# Exploring a minibinder's interface with ThiamineS

The target is the ThiamineS protein from Hippea.

Target sequence: MVKISFYTLFRLDLGIKDITLEIDKEISLEKLLLLAERKIGKKFTYKLIENGKLLNTAIVLVNGKNVHHLEGLKTLIKNGDKIDLFPPGGGG

Starting minibinder sequence: SKDAFLKIAKKVGGNFSDEQLDAAYKIAEKYLGMPLTSELFDKIEEEVAKVFEKLGGNVGDPKDVETQLQLTNVARRYVINSQ

Predicted structure:
Amino acid sequence: MVKISFYTLFRLDLGIKDITLEIDKEISLEKLLLLAERKIGKKFTYKLIENGKLLNTAIVLVNGKNVHHLEGLKTLIKNGDKIDLFPPGGGG
Amino acid sequence: SKDAFLKIAKKVGGNFSDEQLDAAYKIAEKYLGMPLTSELFDKIEEEVAKVFEKLGGNVGDPKDVETQLQLTNVARRYVINSQ
Repeated sequence: MVKISFYTLFRLDLGIKDITLEIDKEISLEKLLLLAERKIGKKFTYKLIENGKLLNTAIVLVNGKNVHHLEGLKTLIKNGDKIDLFPPGGGG
Repeated sequence: SKDAFLKIAKKVGGNFSDEQLDAAYKIAEKYLGMPLTSELFDKIEEEVAKVFEKLGGNVGDPKDVETQLQLTNVARRYVINSQ
């Protein structure tokens, strides 16, 4: 199982604290986030990704490590991984 | 540094008082260097909520709830960015 936690305005907008996903094999972070949208039934990746790239102001942690220091959207995710999603600032 | 904290607050874009920013900065500073776990993020949220209410925030007001969440986001981002 992969656990994905939503923080700040994501929690308000989606009404979800966290979800879990089962994956058959290692997949990219980008594909994982699209699967998460399917499970939730709501779009959220547009707040994290623009033109195929993770926004510099979005923070995505894989096992406590910022993916900007890994492979970004290409970072491989496996069962047992924990993902934390922090949307860009803004709102108010 | 506090300058780095204030830059994050500007990017988040909330209507924060100087007292709120100072208090949230002091909270975030205590957690620098700690593992980035859900327990850490929850603890930061708890401490920011207490300070926010002490500074006159009203948890029954939806605008104040949003401001508190944004202030928590600033504190969390500061801790994350310092790793």

Every structure and effect described here is a model's prediction, and none has been checked by experiment.

## Helices 3 and 4

The first mutant, N73L, replaces an asparagine in the binder's helix 4 that rests against the target's Thr8. It scores below the starting design, which remains our reference, the best design so far. The model cannot place the mutant with confidence. Leucine is similar in size but has no amide, so this site may need a polar group.

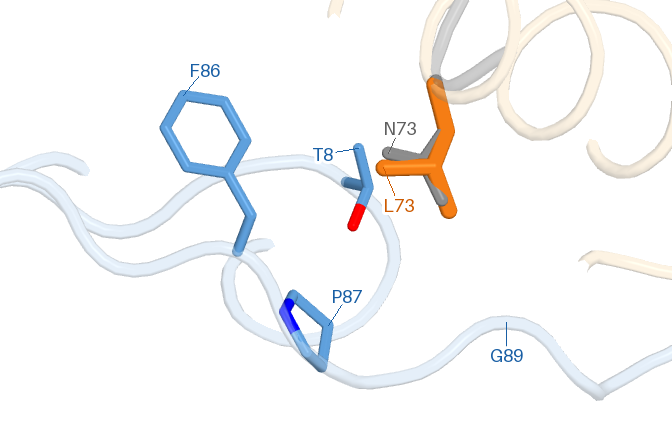
N73L overlaid on the earlier pose near target Thr8, Phe86, Pro87 and Gly89, with the old side chain gray, the new one orange and target residues blue. Each close-up shows one of several predicted models, with close polar atoms joined by dashes; a bond that most other predictions lack is treated as absent in the text.

E66N changes a glutamate in the same helix that has no stable contact with the target. The mutant scores about level with the reference and is not kept. Asn66 finds no lasting partner either.

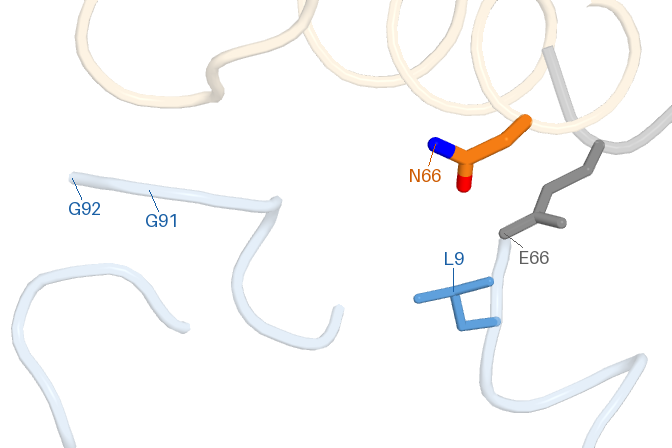
E66N with target Leu9, Gly91 and Gly92.

In helix 3, the binder's Ser38 hydrogen bonds to the target's Lys82. With S38D, the design is less likely to bind, by the model, and has no reliable pose. An aspartate could pair with the lysine, but the target's Asp84 is also nearby, and repulsion may offset that attraction.

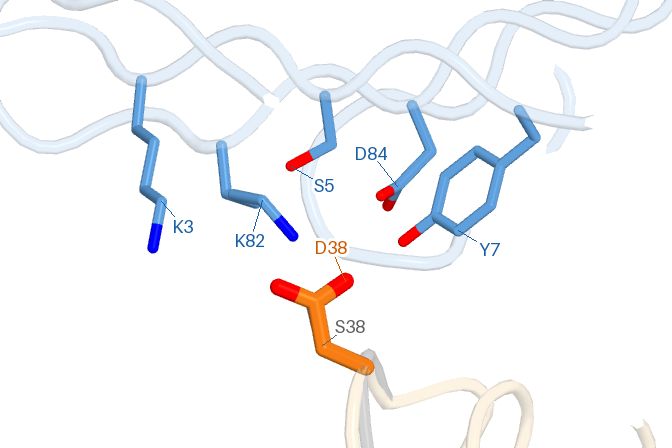
S38D overlaid on the earlier pose, with target Lys3, Ser5, Tyr7, Lys82 and Asp84.

E66D keeps the charge of the binder's unpartnered Glu66 and shortens it by one carbon. This mutant scores below the reference, and its placement is uncertain. Since the glutamate had no steady contact to lose, the interface offers no explanation.

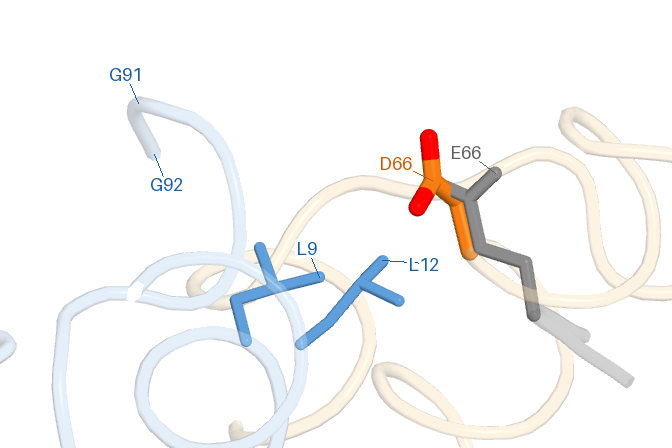
E66D with target Leu9, Leu12, Gly91 and Gly92.

## Around the target's sheet

Leu36, in a binder loop, lies against the target's Leu61 and Gly64. Substituting tyrosine, L36Y, is predicted to destabilize the complex. No convincing pose emerges, perhaps because a long, rigid ring fits this small hydrophobic patch less well than leucine does.

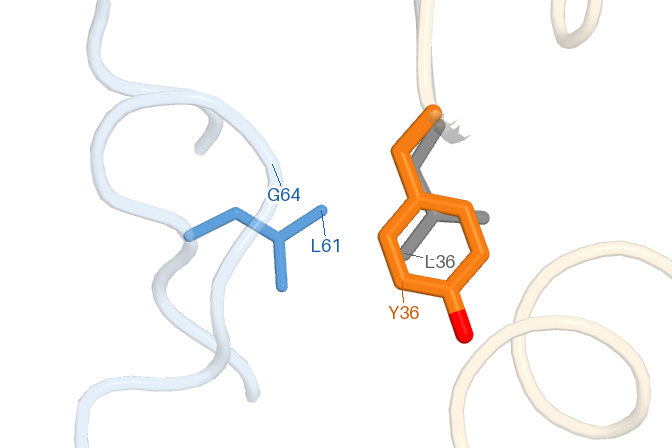
L36Y overlaid on the earlier pose, with target Leu61 and Gly64.

R76Q replaces a helix 4 arginine that only grazes the target's Tyr7, Thr8 and Phe86. The mutant is predicted to bind far more tightly and becomes the reference.

Gln76 settles against Phe86, and its neighbors engage too: the binder's Leu69 now reaches target Thr8 and Leu9, while the binder's Thr72 meets Thr8. A plausible reading is that the long, charged arginine held the helix away, and the shorter, neutral glutamine lets it seat properly.

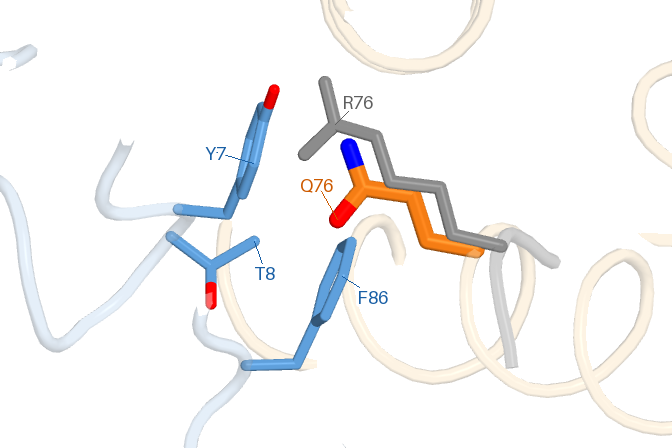
R76Q with target Tyr7, Thr8 and Phe86.

The binder's Phe41, in helix 3, now touches three target side chains: Tyr7, Leu61 and Phe86. F41I scores below the reference. Isoleucine keeps the two aromatic partners but loses Leu61, which suggests that it is too small to span the patch.

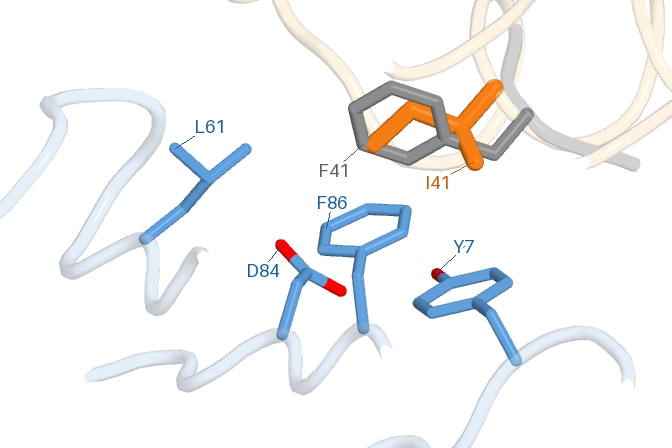
F41I with target Tyr7, Leu61, Asp84 and Phe86.

Q70Y puts an aromatic ring on helix 4, where the glutamine just brushes the target's Leu9. Predicted binding is essentially unchanged, so Gln70 stays. The tyrosine does lie against Leu9, a reminder that an added contact need not improve a design.

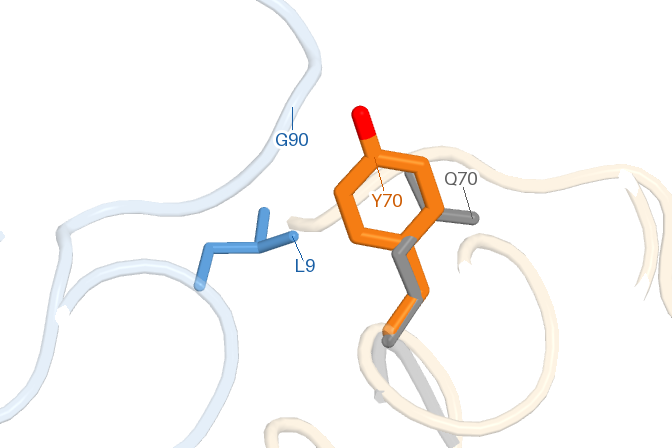
Q70Y with target Leu9 and Gly90.

L36E introduces a charge where the binder's leucine covers target Leu61 and Gly64. By the model, this mutant is much less likely to bind. Glutamate makes only glancing contact with either residue, probably because a carboxylate prefers water to a nonpolar surface. Together with the tyrosine result, this suggests that both shape and hydrophobicity matter here.

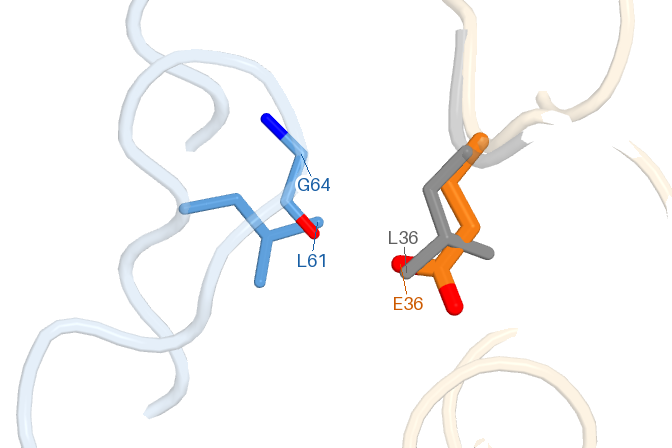
L36E with target Leu61 and Gly64.

F41L tries leucine in place of the binder's ring against target Tyr7, Leu61 and Phe86. It is predicted to bind much more weakly. Like isoleucine, leucine fails to reach Leu61, and this time the reference's hydrogen bond from binder Ser38 to target Tyr7 disappears as well. Hydrophobicity alone seems insufficient without the breadth of the ring.

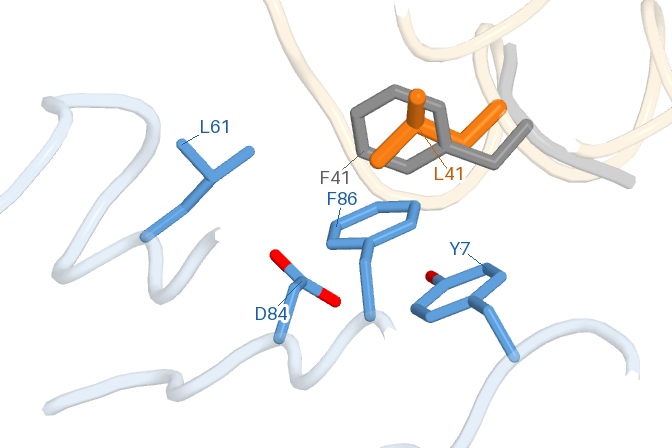
F41L with target Tyr7, Leu61, Asp84 and Phe86.

## Near the target's Thr8 and Arg11

Glu45, in the binder's helix 3, forms a salt bridge with the target's Arg11. The charge reversal E45R is predicted to destabilize the complex. It leaves two arginines close together, so repulsion likely adds to the cost of the lost bridge.

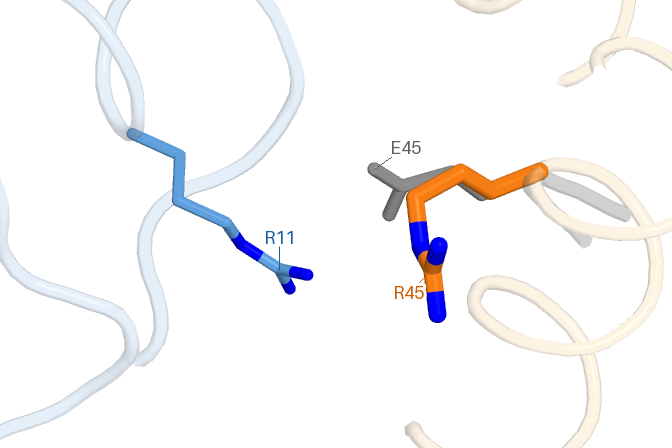
E45R with target Arg11.

L69H alters the helix 4 leucine that sits against target Thr8, Leu9 and Leu12. The score hardly moves, and the reference keeps Leu69. Histidine preserves all three contacts and adds a hydrogen bond to the backbone of Thr8, which may just compensate for partly burying a more polar group.

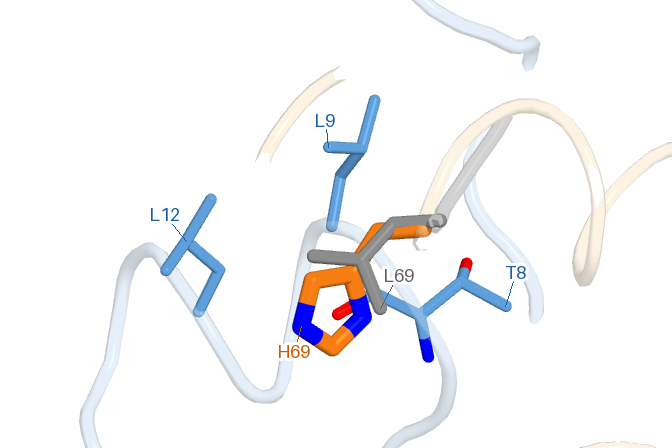
L69H with target Thr8, Leu9 and Leu12.

## The target's Phe86 and C-terminal tail

In the reference, Val12 of the binder's helix 1 only skims target Gly89 and Gly90. V12Q is about as likely to bind, by the model, and is not carried forward. Gln12 lies on Gly89 and makes a backbone-to-backbone hydrogen bond with Gly90, while the binder's Asn73 gains contact with target Pro87. Glycine-rich tails tend to be flexible, so holding this one may bring little net benefit.

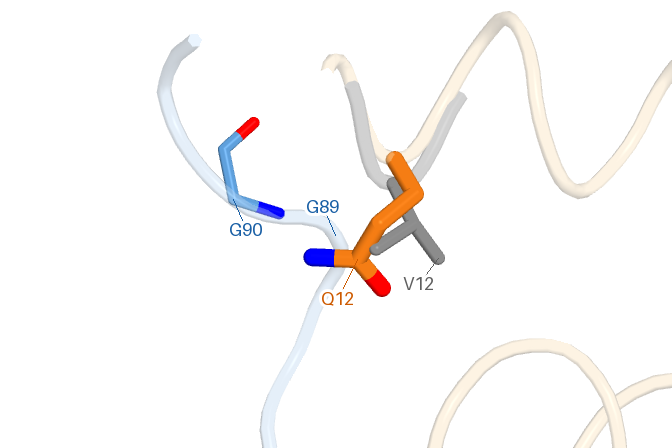
V12Q with target Gly89 and Gly90.

Q76L swaps the binder glutamine resting on target Phe86 for a fully hydrophobic side chain. The mutant scores below the reference. Leucine still touches Phe86, so the contacts do not explain the drop. Glutamine's unbranched shape or neutral amide may suit the site better than either leucine or arginine.

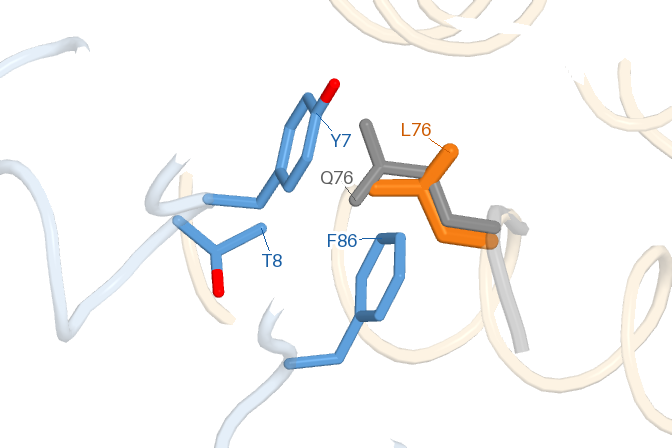
Q76L with target Tyr7, Thr8 and Phe86.

Next door, the binder's Arg77 lies along target Ile59 and hydrogen bonds to the backbone of Thr57 and Pro87. The conservative substitution R77K is predicted to stabilize the complex, and it joins R76Q in the reference.

Lys77 retains those contacts and adds a hydrogen bond to the backbone of target Pro88. Its compact ammonium group can donate in three directions, which may fit this cluster of carbonyl oxygens better than arginine's flat guanidinium group.

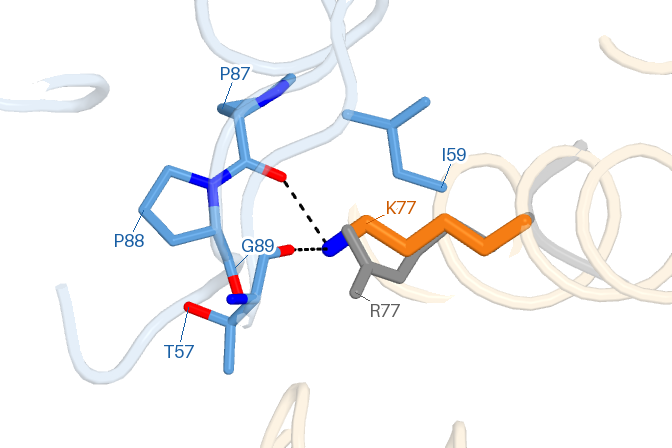
R77K with target Thr57, Ile59, Pro87, Pro88 and Gly89.

K77G removes that side chain, which links the binder to target Thr57, Ile59, Pro87 and Pro88. The model predicts weaker binding. Gly77 is left with only faint contact to Ile59 and Gly90.

The target's tail also changes partners: Gly90 and Gly91 meet the binder's Ile8 and Asn81, respectively, and a backbone hydrogen bond between Gly90 and binder Val12 is lost. The new contacts apparently cannot replace the lysine's hydrogen bonds, and glycine may also loosen the helix.

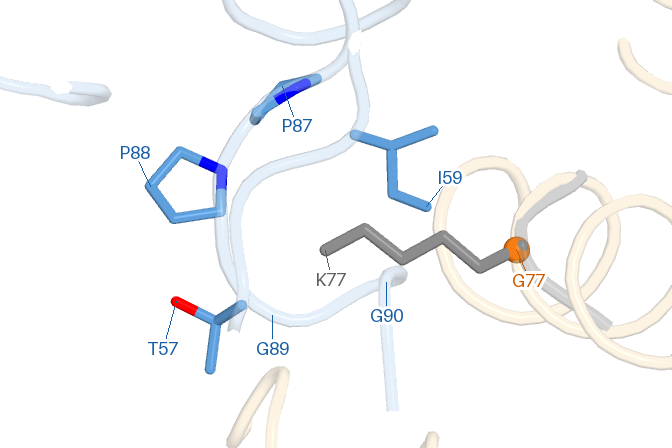
K77G with target Thr57, Ile59, Pro87, Pro88, Gly89 and Gly90.

## Ser38 and helix 1

S38D now comes up in a binder carrying R76Q and R77K, where the serine hydrogen bonds to target Tyr7 and Lys82. The mutant scores roughly the same as the reference, so serine stays.

Asp38 keeps the bond to Tyr7 and forms salt bridges with target Lys3 and Lys82, but it sits close to the like-charged Asp84. These effects may roughly cancel. The same substitution set the starting design back, so a better-seated interface may be more tolerant of it.

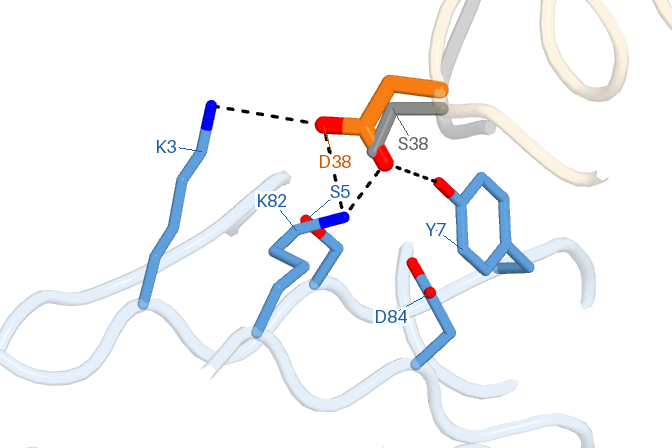
S38D with target Lys3, Ser5, Tyr7, Lys82 and Asp84.

K2L replaces a lysine near the start of helix 1 that has no steady contact with the target. This mutant is predicted to bind more tightly and becomes the reference. Leu2 makes no steady contact either, so the interface does not account for the gain. An effect on the binder's own fold is possible but unproven.

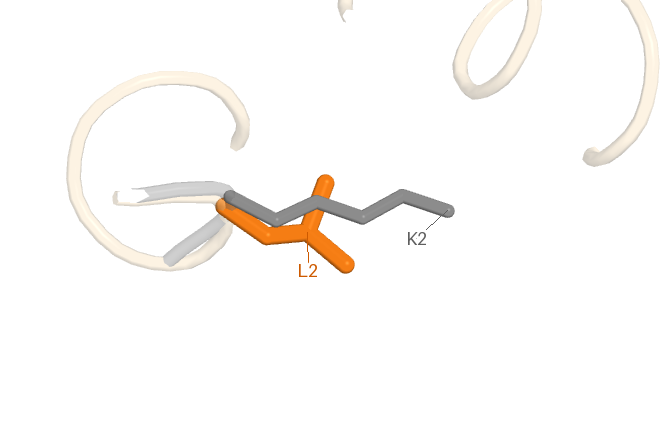
K2L, with no target residue close enough to be drawn.

## What ThiamineS wants from a binder

The best design combines K2L, R76Q and R77K. It scores far above the starting design, and the model is confident in its interface.

Final sequence: SLDAFLKIAKKVGGNFSDEQLDAAYKIAEKYLGMPLTSELFDKIEEEVAKVFEKLGGNVGDPKDVETQLQLTNVAQKYVINSQ

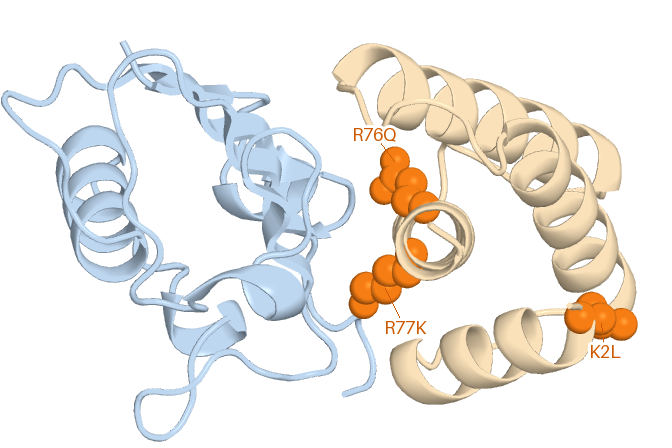
The final complex, with the target pale blue, the binder pale orange and the side chains that differ from the start shown as orange spheres.

The predictions favor close hydrophobic coverage of the target's Tyr7, Ile59, Leu61 and Phe86. On the binder, that means a broad aromatic ring at position 41 and leucine at 36, supported by Ile80, which was never varied. Along helix 4, they favor neutral glutamine at 76 against target Phe86, and lysine at 77 to reach the backbone of target Thr57, Pro87 and Pro88. The binder's Leu69, Thr72 and Asn73 gather around target Thr8, with Asn73 also hydrogen bonding to the Pro87 backbone.

Polar contacts complete the modelled interface. An acid at binder position 45 pairs with target Arg11, as does the unvaried Asp42, and the small Ser38 hydrogen bonds to target Tyr7 and Lys82. Leucine is preferred at binder position 2 for reasons the contacts do not reveal.

The substitutions to avoid, by the model, are aliphatic replacements at 41, tyrosine or glutamate at 36, a positive charge at 45, aspartate at 66, leucine at 73, arginine or leucine at 76, and glycine at 77. Extra contacts from positions 12, 38, 69 and 70 bring no clear predicted gain, so a good fit on the target's hydrophobic patch and the backbone beside it appears to matter more than simply touching more of its surface.